Student: The target is the LytTr DNA-binding domain-containing protein from Mucilaginibacter, and the binder is a nanobody. Every structure and every effect on binding discussed here comes from a structure prediction model's judgement of the interface, not from an experiment.
Target: MKQLLNFGTDFSLGAEPDNKKIRLVIYKKDLELVCRKTTLMEIKRFLDSTEEKLFKGRLQLLKDHDHILIKAKNEVAGITTRQALYNYLASVS
Starting nanobody: QVQLVESGGGLVQVGGSLRLSCVVSGSIRSFLLIGWYRQAPGKRREMVADILKNRLTLYAGSVKGRFTISRDNAKKTSYLQMNNVKPEDTGVYYCRLLGDNEYWGQGTQVTVSS

Here is the predicted structure of the unmutated complex.
């Protein structure tokens, strides 16, 4: 059974192992909408940096003060905390 | 038209308690979080506490264990319970709502005196 990070919206974030990487997936109403390959280290580096945005494609992570805003295909899928995002991704790896 | 109105600010003695309220009026198409920020004279506005739609909470380190954020969805109200206040808690407290847009209240002054 796949564990998801829920935003309380129609969207959720999933993470799947993919060889030496992880595959981030945004679901809308339980259907895969977008995905992006990354690593836990890339996410941690972003969270610890002053950069405001990670990724340039259809799935983006943006900082909003002390939170992480998740965008998928021009929609705001949800928002979470830095700690909740990291903890979720670490639990999958 | 969305409006946020803070109330409950004022003068409070060191070690005392104060409860702030933020009432949201108007229609919001999408709700992501509501929270509290504060600004002391000459400093940047900083996050104090946020509560997300999925009920996760985040607190600034300086207030953790002393302040509690809550919300009442039926009344469209967020509360900030400030306990054991310190002089560094002095400032203007702003309610912030993030949804389809970003909305701020006009602020309420909290002054902690000895």
């Amino acid at each position: 059974m796949k564990q998801l990070l829920n935003f309380g919206t129609d969207f959720s974030l999933g993470a799947e192992p993919d060889n030496k990487k992880i595959r981030l997936v945004i679901y809308k109403k339980d259907l895969e909408l977008v995905c992006r390959k990354t690593t836990l280290m890339e996410i941690k580096r972003f969270l610890d940096s002053t950069e405001e945005k990670l990724f340039k494609g259809r799935l983006q992570l943006l900082k909003d003060h002390d939170h992480i805003l998740i965008k998928a295909k021009n929609e705001v899928a949800g928002i979470t905390t830095r700690q909740a995002l990291y903890n979720y991704l670490a639990s999958v790896s | 038209q969305v409006q946020l109105v803070e109330s409950g600010g004022g003068l409070v003695q060191v070690g005392g308690s104060l409860r702030l309220s933020c009432v949201v009026s108007g229609s919001i198409r999408s709700f992501l979080l509501i929270g509290w920020y504060r600004q002391a004279p000459g400093k940047r506005r900083e996050m104090v506490a946020d509560i997300l739609k999925n009920r996760l909470t985040l607190y600034a380190g300086s207030v953790k264990g002393r302040f509690t954020i809550s919300r009442d969805n039926a009344k469209k109200t967020s509360y900030l319970q400030m306990n054991n206040v310190k002089p560094e808690d002095t400032g203007v407290y702003y309610c912030r709502l993030l949804g389809d847009n970003e909305y701020w209240g006009q602020g309420t002054q909290v002054t902690v005196s000895s």
The first mutant is L33M+L58N, with residues counted straight along each chain. L33 is in CDR1 and L58 in CDR2. What did the two leucines touch, and what happens?

Tutor: The starting design has no confident pose, so their contacts can't be read. With both substitutions, computed binding goes up, and this mutant becomes the working design. The binder's N58 now packs against H67 on a target strand, while M33 has no steady contact. Asparagine is polar and may suit the histidine better than leucine does, but the two changes came together, so neither can be given the credit.

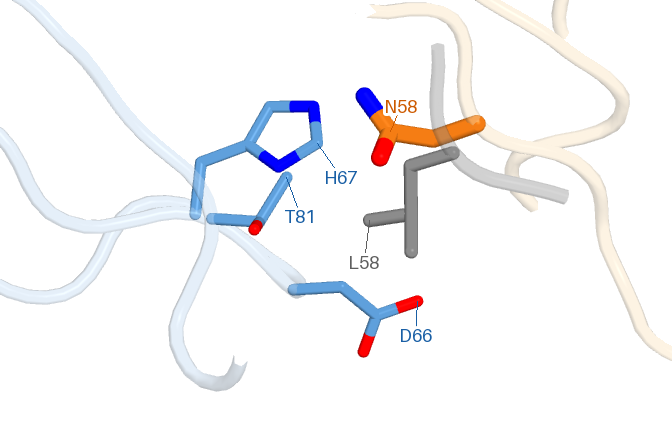
Close-up of L58N, with the old side chain in gray, the new one in orange and target residues D66, H67 and T81 in blue. The close-ups each come from a single predicted structure, whose polar contacts are dashed; the text follows the consensus of the predictions, so the two can differ.

Student: Next is N101I in CDR3. N101 has no steady contact with the target. Does a greasy side chain find one?

Tutor: No, and the substitution is predicted to be harmless: binding stays about the same, and the working design is kept. I101 also lacks a steady contact, which fits a position that matters little to the interface.

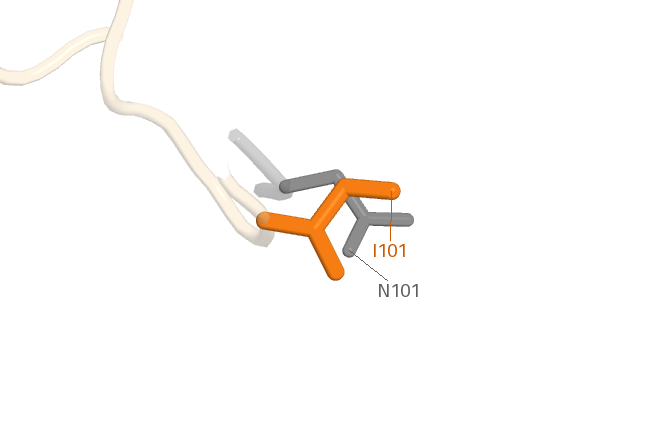
Close-up of N101I, where no target residue is close enough to be drawn.

Student: Now N58S+L98F. In the working design N58 packs on the target's H67, and L98, in CDR3, only grazes D64, L69 and I79. What does the pair do?

Tutor: The modelled interface deteriorates, so the pair is dropped. F98 lies against the target's L69, V76 and I79, and S58 hydrogen-bonds to its K71. However, the nanobody also settles in a different pose, so these contacts can't be compared one for one, and the loss can't be pinned on either substitution.

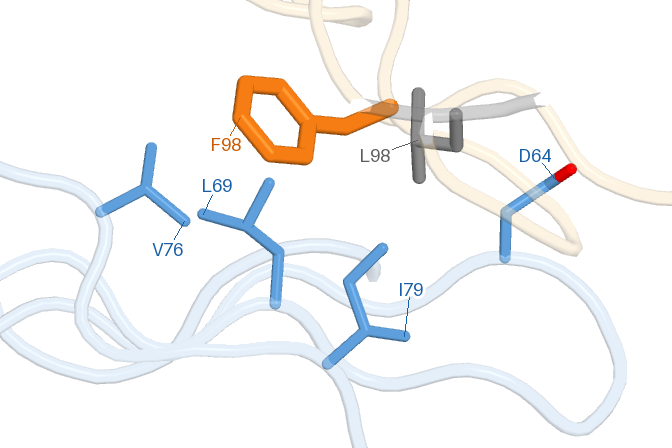
Close-up of L98F, with target residues D64, L69, V76 and I79.

Student: L52E puts a negative charge in CDR2. L52 packs on I79 and T80, on a target strand. How does glutamate fare there?

Tutor: It is predicted to destabilize the complex, and the working design stands. The mutant has no confident pose, so glutamate's own contacts are unknown. A likely reason is that a charged side chain is a poor replacement for a greasy one beside an isoleucine.

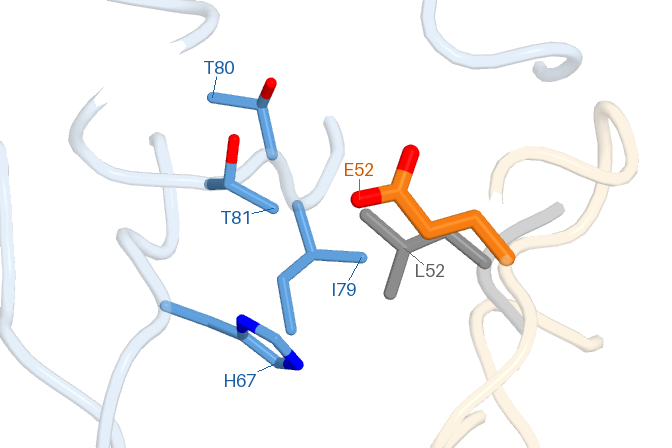
Close-up of L52E, with the mutant laid onto the earlier design's pose, near target residues H67, I79, T80 and T81.

Student: K53A is next door. K53 packs on G8 and T9, in a target loop. What happens when the long, charged side chain is cut back to a methyl group?

Tutor: There is a large predicted gain, and K53A joins the working design. A53 still packs on G8, and its neighbour N54 gains a hydrogen bond, backbone to backbone, with the target's F7. Perhaps the smaller side chain lets CDR2 sit more comfortably against this loop.

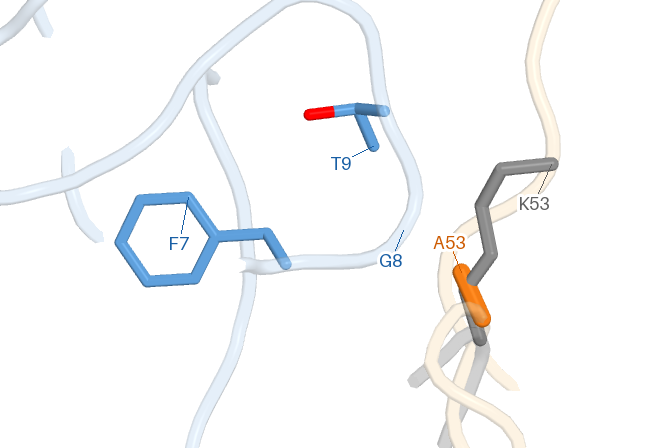
Close-up of K53A, with target residues F7, G8 and T9.

Student: Back to CDR3 with L98H. L98 still only grazes D64, L69 and I79. Does histidine do more?

Tutor: It is predicted to be very harmful, and it is rejected. H98 actually packs on the target's L69 and I79, but other contacts disappear: N54's backbone bond with F7 and N58's packing on H67. The damage may therefore lie in how the rest of the nanobody sits, rather than at position 98 itself.

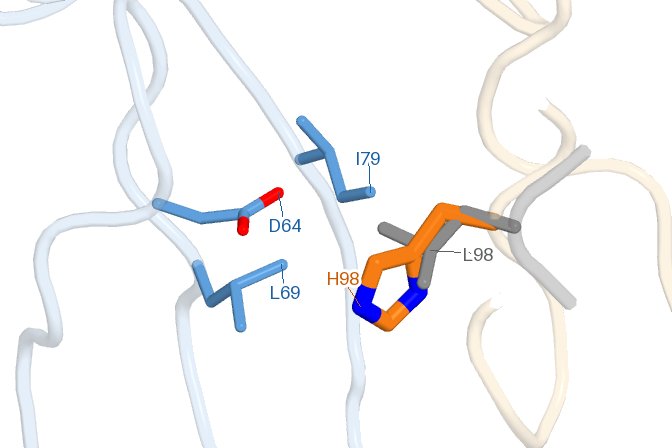
Close-up of L98H, with target residues D64, L69 and I79.

Student: And L98F by itself, at that same lightly touching leucine?

Tutor: Computed binding goes down, though less drastically than with histidine, and the working design is unchanged. F98 packs on the target's L69. This time no second substitution clouds the picture, so phenylalanine is unfavourable here in its own right. Its bulk may be awkward to fit, but the contacts don't show why.

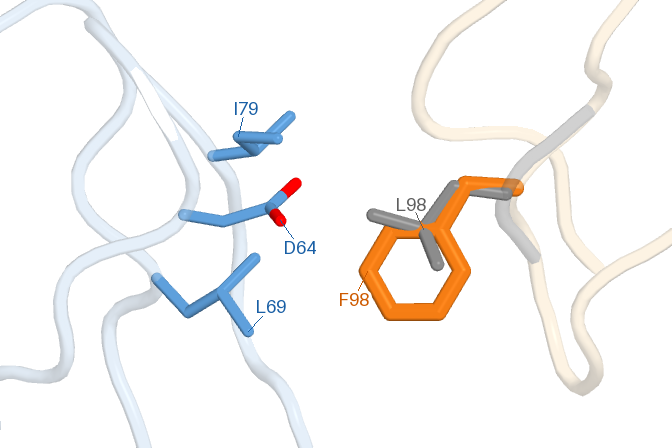
Close-up of L98F, with target residues D64, L69 and I79.

Student: N54D in CDR2 is a small change in shape. N54 packs on the target's F7, shares a backbone-to-backbone hydrogen bond with it, and uses its side chain to hydrogen-bond to the backbone of N6. What does aspartate keep?

Tutor: Only the backbone bond with F7, and the mutant is predicted to be harmful, so asparagine stays. The side-chain bond to N6 and the packing on F7 are both gone. Swapping a neutral amide for a negative charge probably costs the side chain its place in this loop.

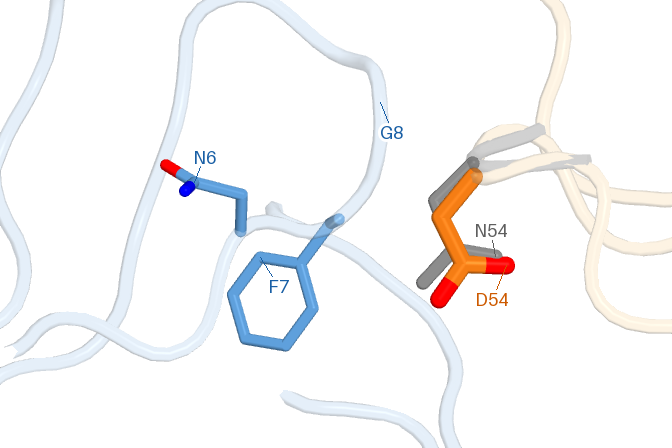
Close-up of N54D, with target residues N6, F7 and G8.

Student: What about D50S? D50, also in CDR2, hydrogen-bonds to the target's H67 and packs on it.

Tutor: Binding is predicted to be about level, so the working design is kept. S50 still hydrogen-bonds to H67, which may be why the change is tolerated. Around it, the binder's N58 moves its packing from H67 to T81, and M47 picks up D66.

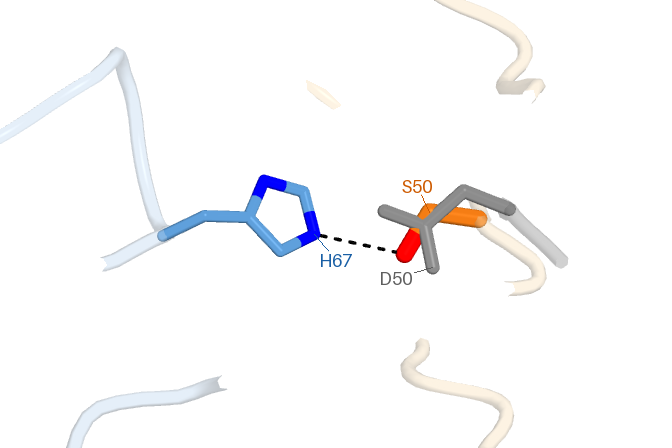
Close-up of D50S, with target residue H67.

Student: D50L+A53P changes that aspartate again, along with A53, which packs on the target's G8. Does the pair hold?

Tutor: The predicted loss is large, and the pair is discarded. The mutant has no confident pose, so no new contacts can be read. Leucine's side chain can't hydrogen-bond to H67, and proline stiffens the backbone. Either could be to blame, and this mutant can't say which.

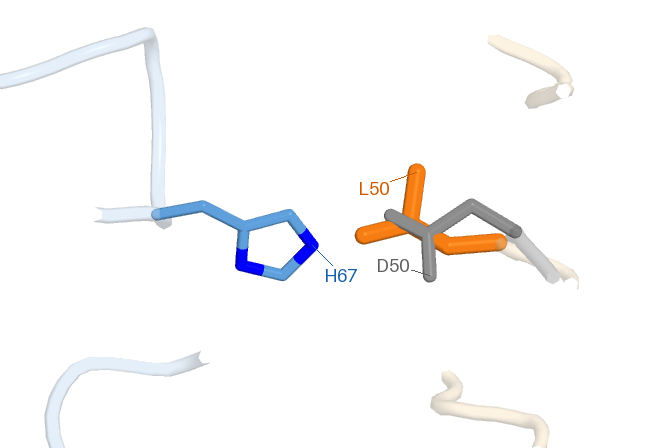
Close-up of D50L, with the mutant laid onto the earlier design's pose, near target residue H67.

Student: D50N keeps the shape of aspartate but removes its charge. Is the hydrogen bond to H67 enough?

Tutor: Apparently not. The substitution is predicted to destabilize the complex strongly, and D50 remains. N50 does keep its bond to H67, but L52 loses its packing on the target's I79 and N58 its packing on H67. Lost charge can't be the whole story, since neutral serine was tolerated. Why asparagine does so much worse is not clear from the contacts.

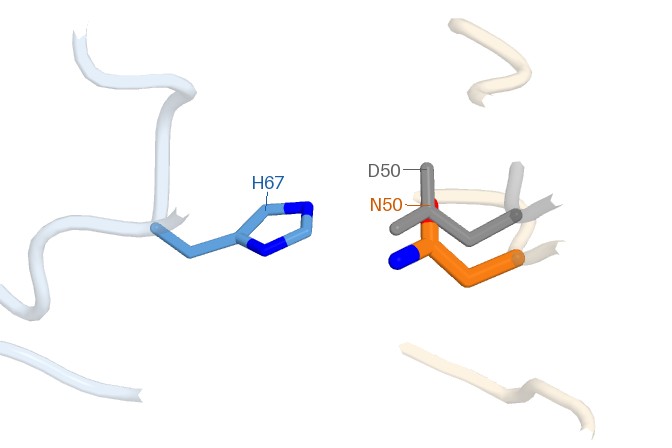
Close-up of D50N, with target residue H67.

Student: A53M puts a long side chain back where alanine packs on the target's G8. Could it reach more of the loop?

Tutor: The modelled interface deteriorates badly, and alanine stays. M53 touches only G8, as alanine did. Methionine has no charge, so together with the gain from K53A this suggests that size is what the site resists.

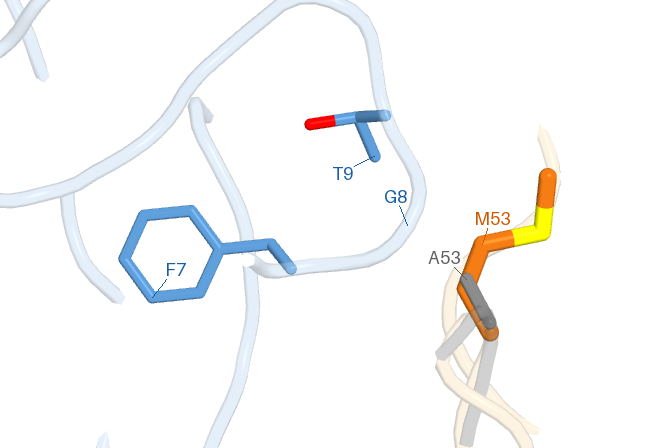
Close-up of A53M, with target residues F7, G8 and T9.

Student: R96T removes a charge from CDR3. R96 forms a salt bridge with D64 on the target. What is left without it?

Tutor: Very little, and computed binding falls steeply, so R96 is kept. T96 has no steady contact. Y37 also lets go of the target's H65, and N58 of H67, while M33 gains H67. The simplest reading is that neutral threonine can't replace the arginine's attraction to D64.

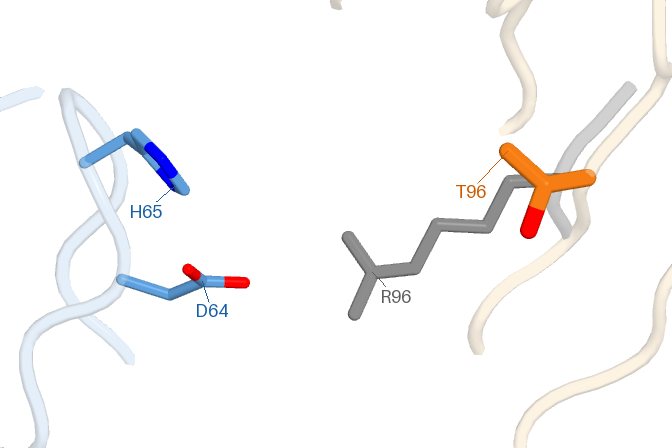
Close-up of R96T, with target residues D64 and H65.

Student: N54I tests the asparagine again, this time with a greasy side chain. N54 has its two hydrogen bonds, to N6 and F7, and its packing on F7. Which survive?

Tutor: Just the packing on F7. The mutant is predicted to be very harmful, and asparagine holds its place. Isoleucine's side chain can't hydrogen-bond to the backbone of N6, and the backbone bond with F7 goes as well. Contact with the phenylalanine alone doesn't seem to be enough.

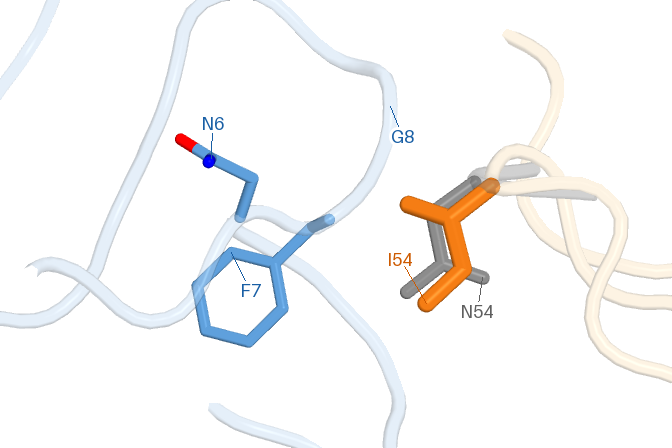
Close-up of N54I, with target residues N6, F7 and G8.

Student: F31I is in CDR1, where F31 only brushes the target's T9. Does losing the ring matter?

Tutor: It does: there is a predicted loss, though not among the largest, and F31 stays. I31 has no steady contact, and its neighbour L32 stops packing on the target's G78. Since F31 touched so little, its role may be to support L32, but that is a guess.

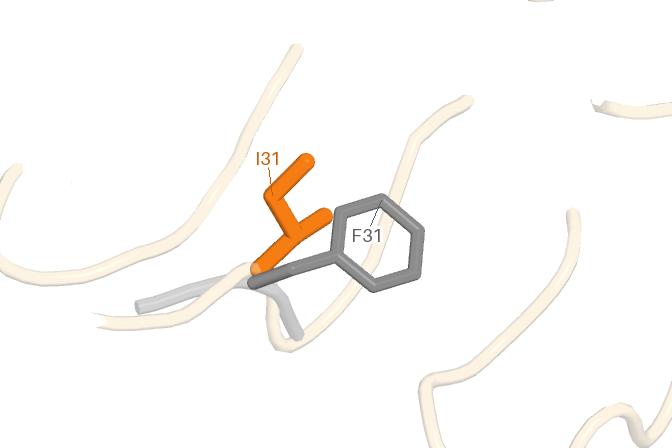
Close-up of F31I, where no target residue is close enough to be drawn.

Student: D50L now comes alone, without the proline. D50 is still bonded to H67 and packed on it. Is leucine acceptable by itself?

Tutor: No, binding is again predicted to drop sharply, and the working design doesn't change. The pose is not confident, so leucine's contacts stay unknown, but it is harmful without any help from A53P. It has no polar group to offer H67, which fits.

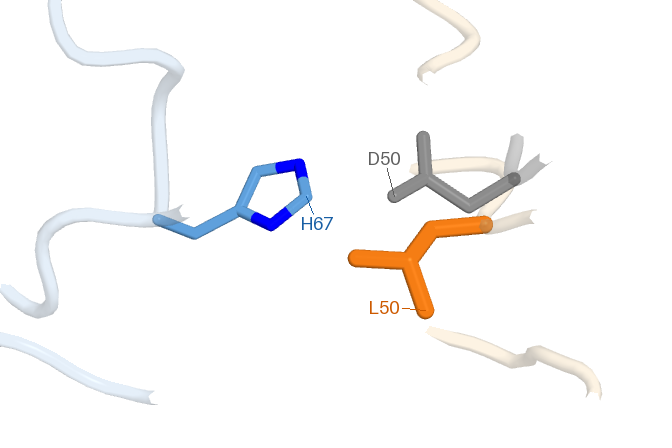
Close-up of D50L, with target residue H67.

Student: N54G+N58D changes two CDR2 asparagines. N54 holds N6 and F7, and N58 packs on H67. What does the pair do?

Tutor: It is predicted to be very harmful and goes no further. The nanobody shifts to a different pose, where G54's backbone hydrogen-bonds to the target's D64 and D58 forms a salt bridge with its K71. Even a new salt bridge doesn't make up for what is lost, though the two effects can't be separated.

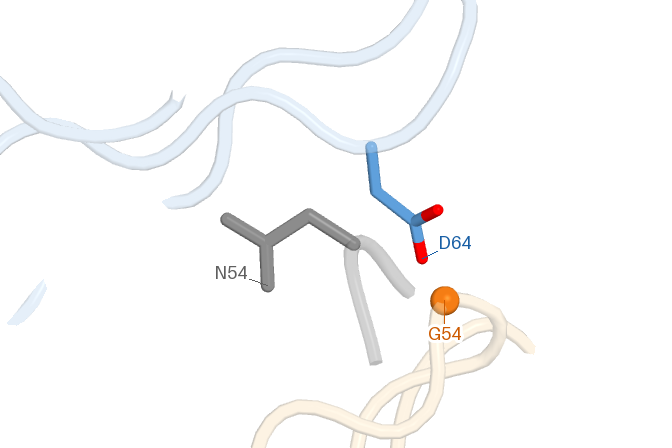
Close-up of N54G, with the old binder laid onto the new pose, near target residue D64.

Student: L52A trims the leucine that packs on the target's I79 and T80, without adding charge. Is that gentler than glutamate?

Tutor: Not at all: the predicted loss is large, and leucine stays. A52 only skims I79. M33 now packs on I79 and M47 on D66, but that doesn't rescue the mutant. Alanine is probably too small to cover the greasy surface that leucine covers.

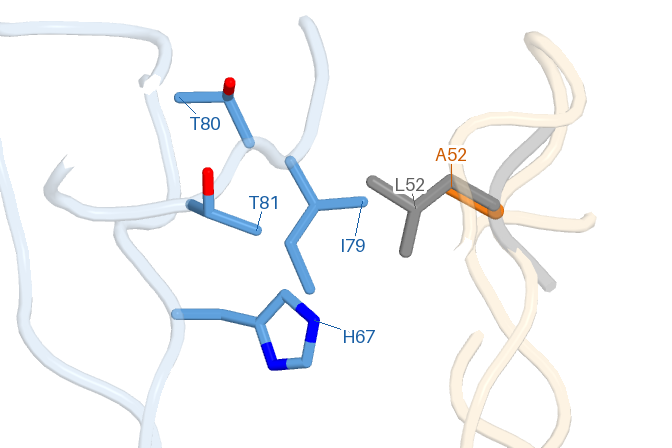
Close-up of L52A, with target residues H67, I79, T80 and T81.

Student: L98R puts a long, positive side chain where leucine grazes D64, L69 and I79. Does position 98 accept it?

Tutor: Yes, the modelled interface improves, and L98R is carried forward. R98 forms a salt bridge with the target's D64 and packs on L69. Nearby, R96 packs on H65, E102 hydrogen-bonds to H65, and L32 packs on I79. Opposite charges probably explain much of the gain, since neither phenylalanine nor histidine made that bridge.

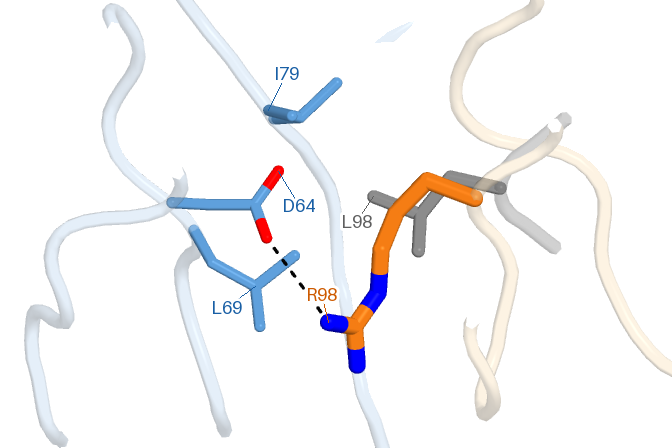
Close-up of L98R, with target residues D64, L69 and I79.

Student: So which design is the best overall?

Tutor: It is this last one, which carries L33M, K53A, L58N and L98R. Its interface is modelled with confidence, and its computed binding is far above the starting design's.
Final nanobody: QVQLVESGGGLVQVGGSLRLSCVVSGSIRSFLMIGWYRQAPGKRREMVADILANRLTNYAGSVKGRFTISRDNAKKTSYLQMNNVKPEDTGVYYCRLRGDNEYWGQGTQVTVSS

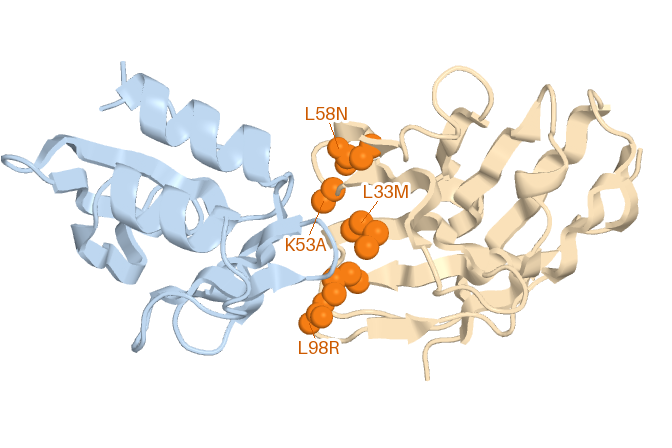
The whole final complex, with the target in pale blue, the binder in pale orange and the side chains that differ from the start as orange spheres.

Student: What does this target want from a binder?

Tutor: The predictions favor three kinds of contact. First, the target's D64 wants positive charge: arginine at 96 and 98 bridges to it, and threonine at 96 or phenylalanine or histidine at 98 does worse. E102 is a mixed case, as it bonds to H65 but sits near D64 with the same charge.

Second, the strand around V76, G78, I79 and T80 wants greasy side chains of good size. L32 and L52 supply them, and at 52 both alanine and glutamate are harmful.

Third, the loop from N6 to G8 wants a close, small-sided CDR2. Alanine at 53 is favored over lysine and methionine, and asparagine at 54 over aspartate and isoleucine, because it bonds to N6 and F7 together.

The target's H67 lies between these areas and meets D50 and N58. At 50, aspartate or serine is favored, while leucine and asparagine are not, so a hydrogen bond there helps only as part of a good fit. Asparagine at 58 looks suitable, but it was only ever changed along with another residue, so that lesson is tentative. Y37 adds packing on H65 and was never varied.

What to avoid is bulk at 53, lost polarity at 54, and charge or a short side chain at 52. It is also unwise to judge a substitution by its own contacts alone, since several kept theirs while the contacts around them fell away.